A leucine set between two prolines, near the start of the chain, was the landmark of the site on T-cadherin where this nanobody was modelled.

Target sequence: SILATPILIPENQRPPFPRSVGKVIRSEGTEGAKFRLSGKGVDQDPKGIFRINEISGDVSVTRPLDREAIANYELEVEVTDLSGKIIDGPVRLDISVID

Starting nanobody: QVQLVESGGGLVQPGGSLRLSCVDSRSITRPHVRNWYRQAPGKERELVAALVLGIRTNYADSVKGRFTISRDNAKNTVYLQMRDLKPEDTAVYYCNLQMPVGEEDSPWGQGTQVTVSS

This is the structural model for those sequences.
């Protein structure tokens, strides 16, 4: 199973970037498997704002956030095997930008 | 430091209802998330429900449509209303207060036992 706790991030954070903002945990671990993150802010416009370390599950933000532009990111986390087949998830990862 | 105390658990038949309470030791006005987790014997703790910034809700797929998280600010209490309970819902239920990145979350309490059994 996948544990993806909501994340609250202050807007307008200062460097450095990327900056760790949370971690997704899989009870079975990721031996022979990879985390995958998707949604608006990742692989849909605006792209590349968040990313996940495919082994560790560390979630990072790549630039300062603007709450007035986008206040909430509703992302999905999946786990795939090495061939790309989904073996766990999807699970919602909710990221909210605060003032 | 805020302390949270869970209550309202008990023994209930399948299909029954319970309302869990999570009482804060003091009022919290800063941005936060209220979470309910559960842990069954021999299993990892799992996120059941979240109330984000007092307005947006998020639920585990296994409880959607059956559980509702809510808050009564006057009582410093967060509720988990559970309906249509199933044996799979048997667990110790915990609440926590989750703060923004860089701030410290609440410590875990003792939880409240929910047992769904015929």
């Amino acid at each position: 199973s996948i544990l993806a706790t909501p994340i609250l991030i202050p807007e307008n954070q200062r460097p450095p970037f990327p900056r760790s903002v949370g971690k997704v945990i899989r009870s079975e671990g990721t031996e022979g498997a990879k985390f995958r993150l998707s949604g608006k802010g990742v692989d849909q416009d605006p792209k590349g704002i968040f990313r996940i370390n495919e082994i560790s599950g560390d979630v990072s933000v790549t630039r300062p956030l603007d709450r007035e532009a986008i206040a909430n990111y509703e992302l999905e986390v999946e786990v795939t095997d090495l061939s790309g087949k989904i073996i766990d998830g999807p699970v919602r990862l909710d990221i909210s930008v605060i003032d | 430091q805020v302390q949270l105390v869970e209550s309202g658990g008990g023994l209930v038949q399948p299909g029954g209802s319970l309302r869990l309470s999570c009482v804060d030791s003091r009022s919290i006005t800063r941005p936060h998330v209220r979470n309910w987790y559960r842990q069954a014997p021999g299993k990892e703790r799992e996120l059941v429900a979240a109330l984000v910034l007092g307005i947006r809700t998020n639920y585990a797929d296994s409880v959607k449509g059956r559980f509702t998280i809510s808050r009564d600010n006057a009582k410093n209490t967060v509720y988990l209303q559970m309906r249509d309970l199933k044996p799979e819902d048997t667990a110790v239920y915990y609440c926590n207060l989750q703060m923004p990145v860089g701030e410290e979350d609440s410590p875990w309490g003792q939880g409240t036992q929910v047992t769904v059994s015929s």

Numbering runs sequentially along each chain, without an antibody scheme, and all replacements were in the binder. Every structure and effect here was computed, and none was measured. Each candidate was made from, and compared with, the best design so far, called the incumbent.

The first candidate changed CDR3, with P to L at position 100 and V to I at position 101. P100 had rested on target L8 and I98, while V101 touched target V21 and formed a backbone hydrogen bond with L8. The pair came out far behind in the prediction. No reliable pose emerged, and neither replacement could be blamed alone.

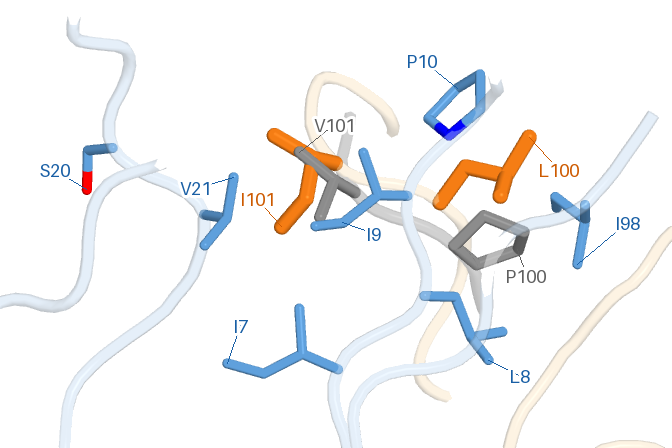
Replacements at 100 and 101 near target L8, V21 and I98, with old side chains gray, new ones orange and target residues blue. The close-ups each come from a single predicted structure, whose polar contacts are dashed; the description keeps to bonds found in a majority of the models.

R to I at position 56 removed a CDR2 salt bridge to target D94 and hydrogen bonds to target N72 and S96. Computed binding fell sharply. The model could not place the binder with confidence, plausibly because isoleucine supplies neither charge nor hydrogen bonding.

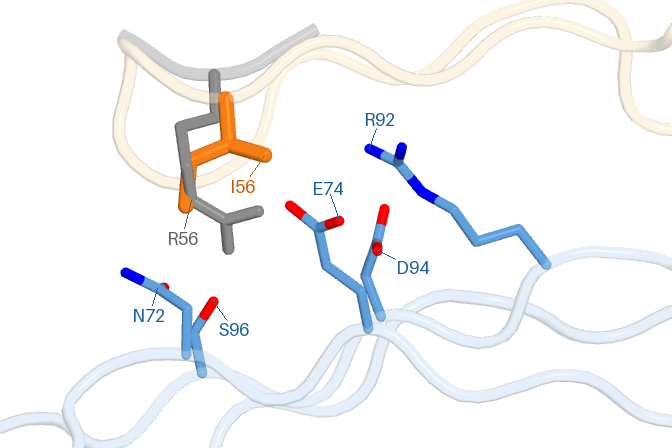
R to I at position 56, near target N72, D94 and S96.

V to N at position 52 altered a CDR2 residue lying against target P6. The modelled interaction got stronger, and this became the incumbent. N52 hydrogen-bonded to target S96, suggesting that a small polar group suited this edge of the site. Binder L47 gained target T5, and R56 traded its hydrogen bond to N72 for contact with target E74.

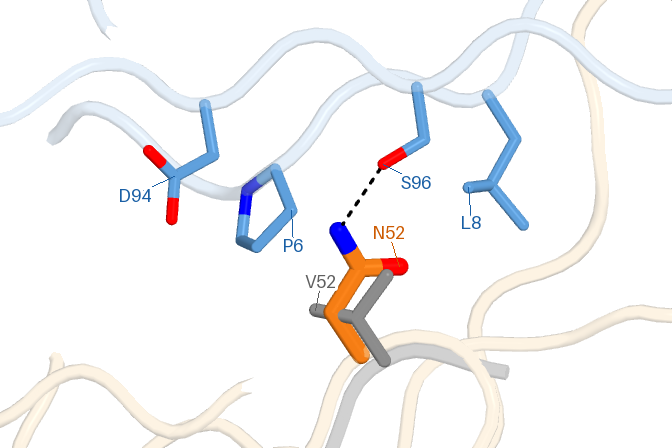
V to N at position 52, near target P6 and S96.

L to G at position 53 took away a CDR2 side chain covering target L8 and I98. The predicted effect was strongly negative. Glycine made no lasting contact, probably leaving that hydrophobic patch partly bare.

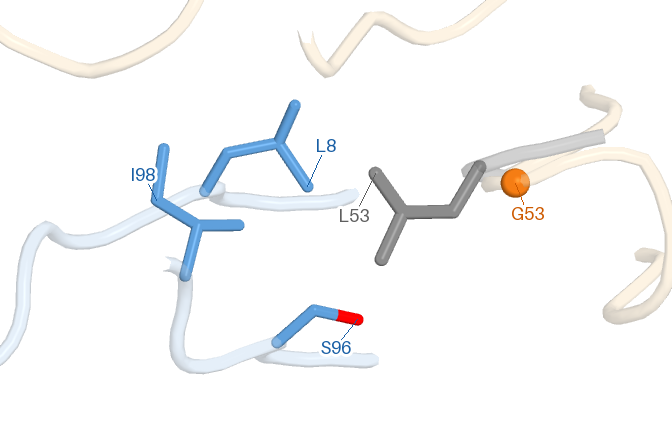
L to G at position 53, near target L8 and I98.

I to T at position 55 involved a CDR2 residue with no persistent target contact. This was a much poorer predicted binder. Threonine also stayed clear, but binder L53 lost target I98 and R56 lost target E74, hinting at a shift in the loop.

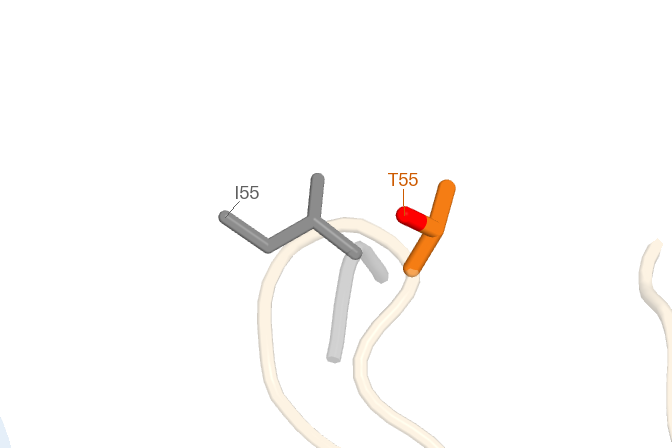
I to T at position 55, with no target residue close enough to draw.

V to F at position 33 enlarged a CDR1 residue nestled against target P6 and L8. Computed binding dropped steeply. No dependable pose was found; the ring may have been too large for the space.

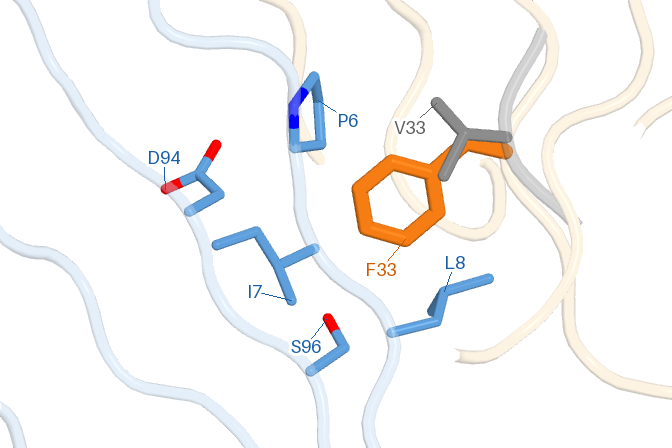
V to F at position 33, near target P6 and L8.

M to W at position 99 changed a CDR3 residue that did not steadily touch the target. The prediction was essentially unchanged, so the incumbent stayed. Tryptophan found no partner either, consistent with a side chain outside the interface.

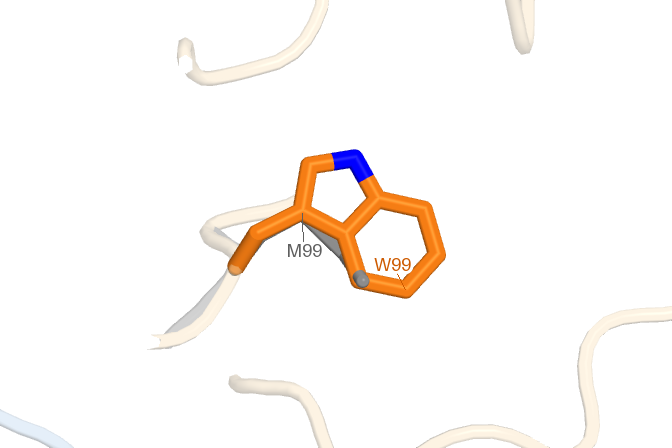
M to W at position 99, with no target residue within drawing range.

Another candidate combined I to T at position 55 with N to I at position 58, also in CDR2. I55 had been clear of the target, while N58 leaned on target R92. The pair came out ahead in the prediction, and both were carried forward. T55 remained out of contact, and I58 lay against target P6. Binder R30 gained a hydrogen bond to the backbone of target D99, L47 reached target L3, and P100 reached target P10, while framework Y37 and E44 lost contacts. Since T55 alone had fared badly, I58 probably helped, though it was never tested alone.

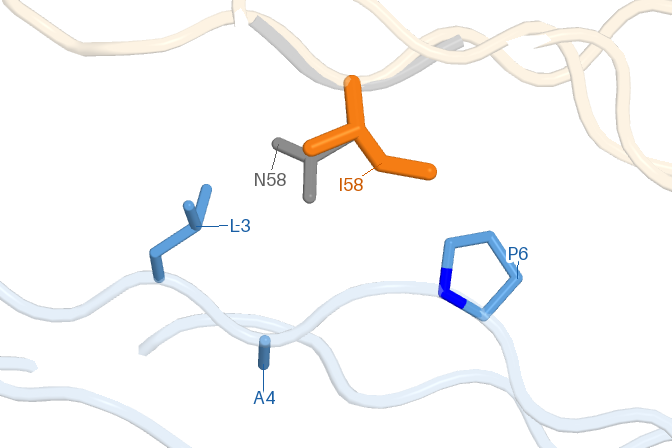
N to I at position 58, near target L3, A4 and P6, with the old binder superposed on the new pose.

V to F at position 33 was tried on this incumbent, where valine still met target P6 and L8. The modelled interaction became much weaker. Again there was no trustworthy pose, strengthening the case for a size limit.

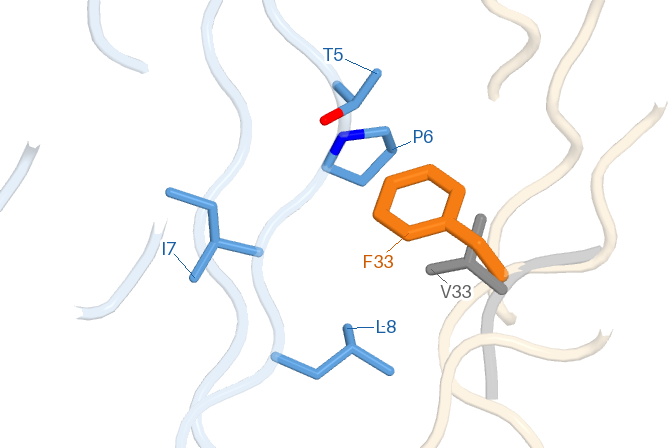
V to F at position 33, near target P6 and L8, with the variant superposed on the earlier pose.

P to A at position 100 came with V to S at position 101. Proline had spanned target L8, P10 and I98; valine had met L8 and V21. Computed binding went down. S101 kept valine's contacts and added a hydrogen bond to the V21 backbone, but A100 reached only L8, and binder R30, L47 and I58 lost contacts. Reduced hydrophobic coverage may have outweighed the new bond.

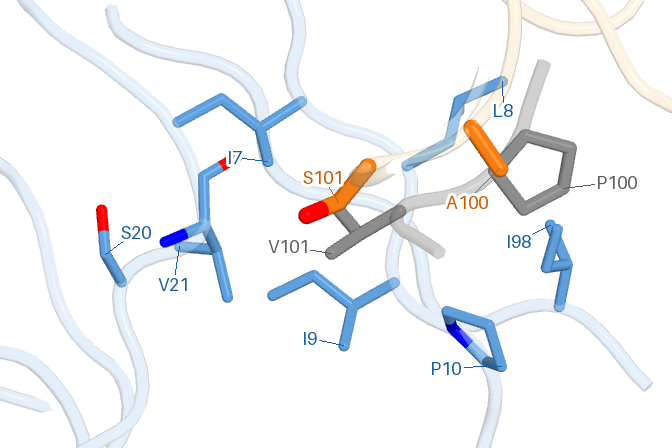
Replacements at 100 and 101, near target L8, P10, V21 and I98.

A to Y at position 50 enlarged a CDR2 residue that only grazed target P6. The candidate finished far behind in the prediction. Tyrosine lay on P6 and hydrogen-bonded to target D94, yet binder R30, I58 and P100 lost their respective contacts with D99, P6 and P10. The ring perhaps fitted only by displacing the binder.

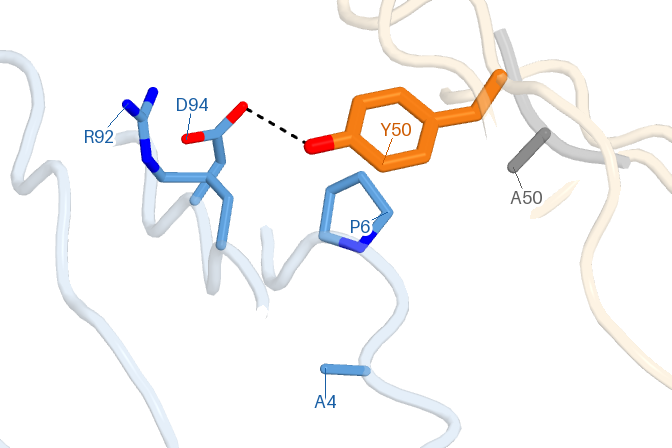
A to Y at position 50, near target P6 and D94.

I to D at position 58 put a charge where isoleucine had touched target P6. The predicted effect was negative. Aspartate sat against target T5, and binder V33 also lost P6. New hydrogen bonds from binder R56 and V101 apparently did not compensate for the lost nonpolar packing.

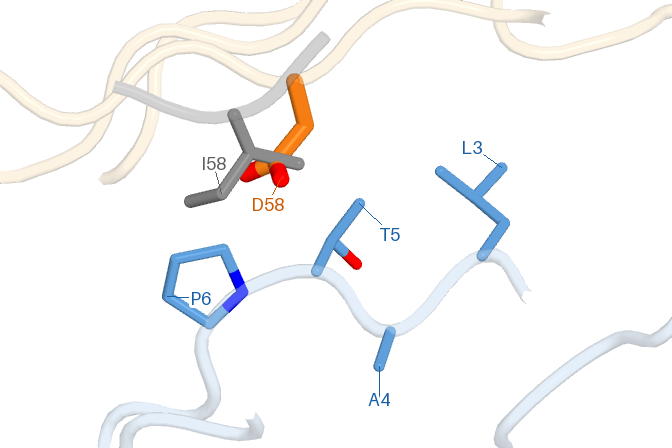
I to D at position 58, near target T5 and P6.

P to F at position 31 replaced the CDR1 contact with target I98. The result was a far poorer predicted binder. With no credible pose, added bulk and lost loop rigidity both remained possible causes.

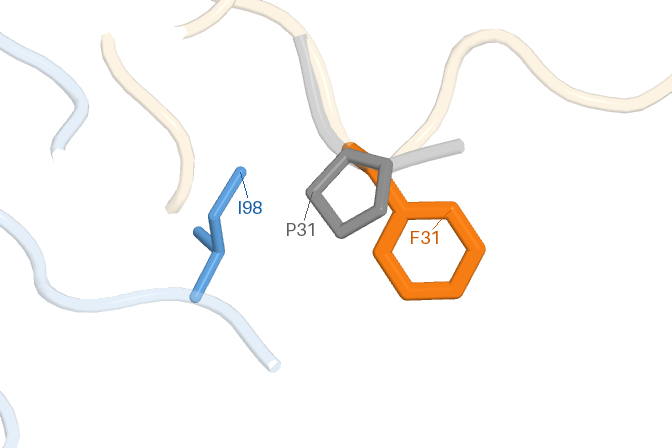
P to F at position 31, near target I98.

N to K at position 52 lengthened a residue that by then rested on target P6. The modelled interaction weakened. Lysine touched P6 and L8, but binder L53 lost L8, I58 lost P6, and R56 lost its salt bridge to target D94. The long, charged chain may have unsettled its neighbours.

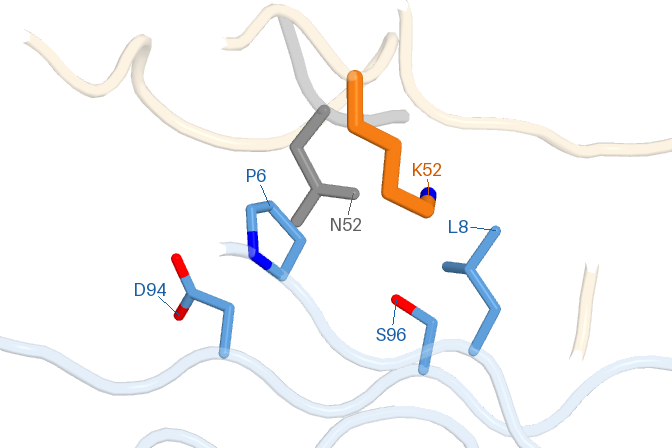
N to K at position 52, near target P6, L8 and D94.

L to F at position 53 was paired with R to K at position 56. Leucine had touched target L8; arginine had bridged target E74 and D94, close to the like-charged R92. Computed binding went down a long way. F53 made no stable contact, and K56 kept the D94 bridge but not the one to E74. Either loss could have mattered.

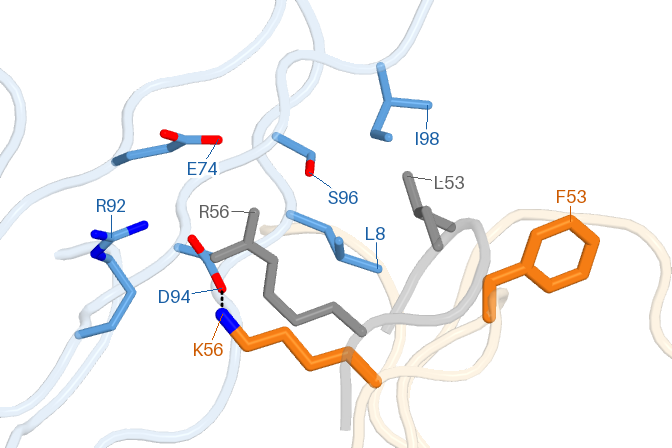
Replacements at 53 and 56, near target L8, E74 and D94.

R to K at position 56 next accompanied P to W at position 100, altering the same salt bridges and the contact with target L8, P10 and I98. The predicted effect was heavily negative. No pose was convincing; tryptophan may have crowded the patch, but its effect could not be separated from lysine's.

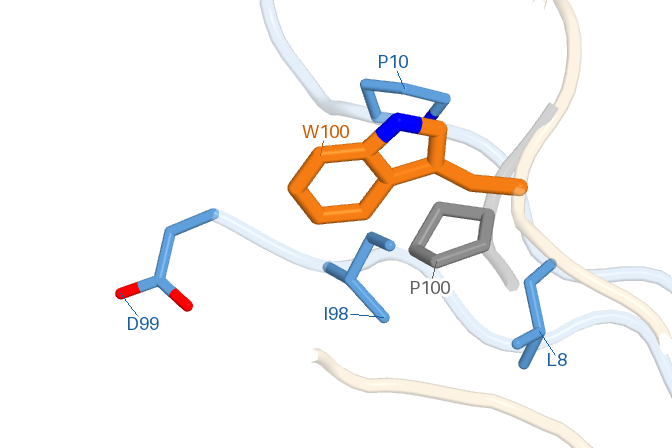
P to W at position 100, near target L8, P10 and I98.

M to V at position 99 and P to V at position 100 changed a noncontacting residue and the proline on target L8, P10 and I98. This candidate fell far behind in the prediction. Its placement was uncertain. Position 99 had tolerated tryptophan, making loss of proline the likelier cause, although adjacent valines might also have reshaped the loop.

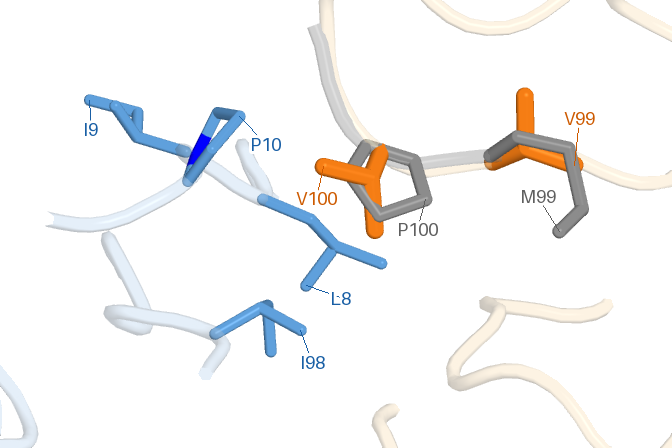
Replacements at 99 and 100, near target L8, P10 and I98.

H to F at position 32, a CDR1 residue just brushing target L8, was joined by R to K at position 56, the partner of target E74 and D94. The modelled interaction was much weaker. No secure pose was available to explain why. Every candidate carrying K56 had fared badly, but always alongside another replacement.

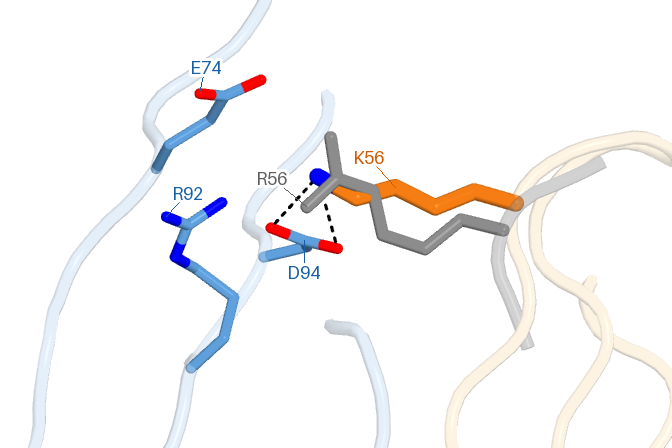
R to K at position 56, near target E74, R92 and D94.

A to L at position 50 extended the small side chain at the edge of target P6. Computed binding went up, and the replacement was kept. Leucine covered target T5 and P6, while binder I58 gave up P6. A medium, flexible side chain apparently filled this space without the disruption seen with tyrosine.

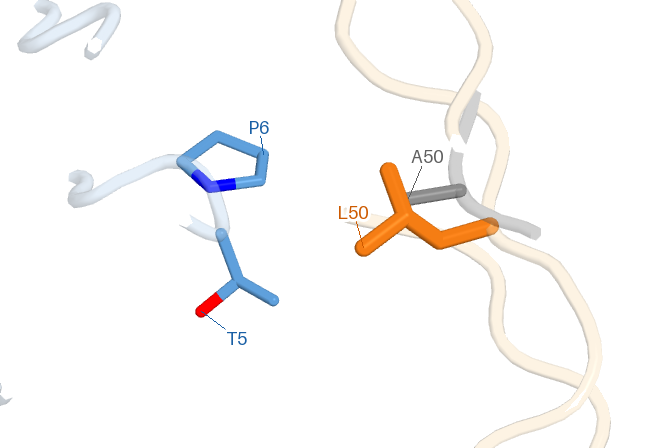
A to L at position 50, near target T5 and P6.

That candidate was the best overall, a far better predicted binder than the start, with a confidently modelled interface. It carried L50, N52, T55 and I58.

Final sequence: QVQLVESGGGLVQPGGSLRLSCVDSRSITRPHVRNWYRQAPGKERELVALLNLGTRTIYADSVKGRFTISRDNAKNTVYLQMRDLKPEDTAVYYCNLQMPVGEEDSPWGQGTQVTVSS

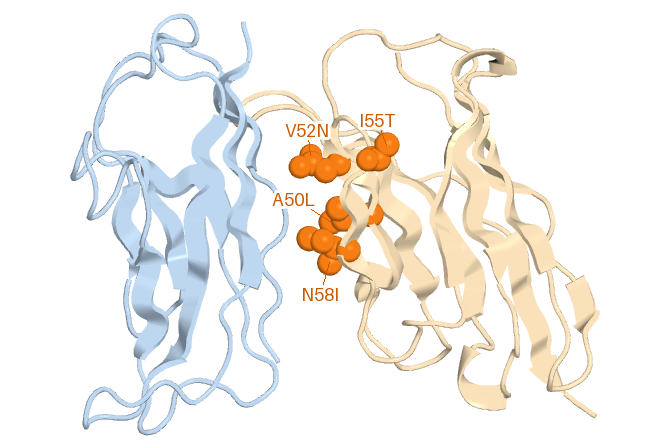
The final complex, with the target pale blue, the binder pale orange and side chains differing from the start as orange spheres.

The predictions favored close, moderately sized nonpolar cover over target T5, P6, L8, P10 and I98. That meant prolines at binder positions 31 and 100, valine at 33, and leucines at 50 and 53. Asparagine was preferred at 52, and isoleucine over aspartate at 58, although 58 ended without a steady contact and T55 was supported only in combination with it. Polar anchors completed the modelled interface: binder R56 paired with target D94, while R30, Q98 and the V101 backbone bonded to the target backbone at D99, P6 and L8, respectively.

The predictions argued against aromatic rings at 31, 33 and 50, glycine at 53, lysine at 52, and candidates that gave up R56 or P100. Extra hydrogen bonds were not favored when they came at the expense of packing around target P6 and L8.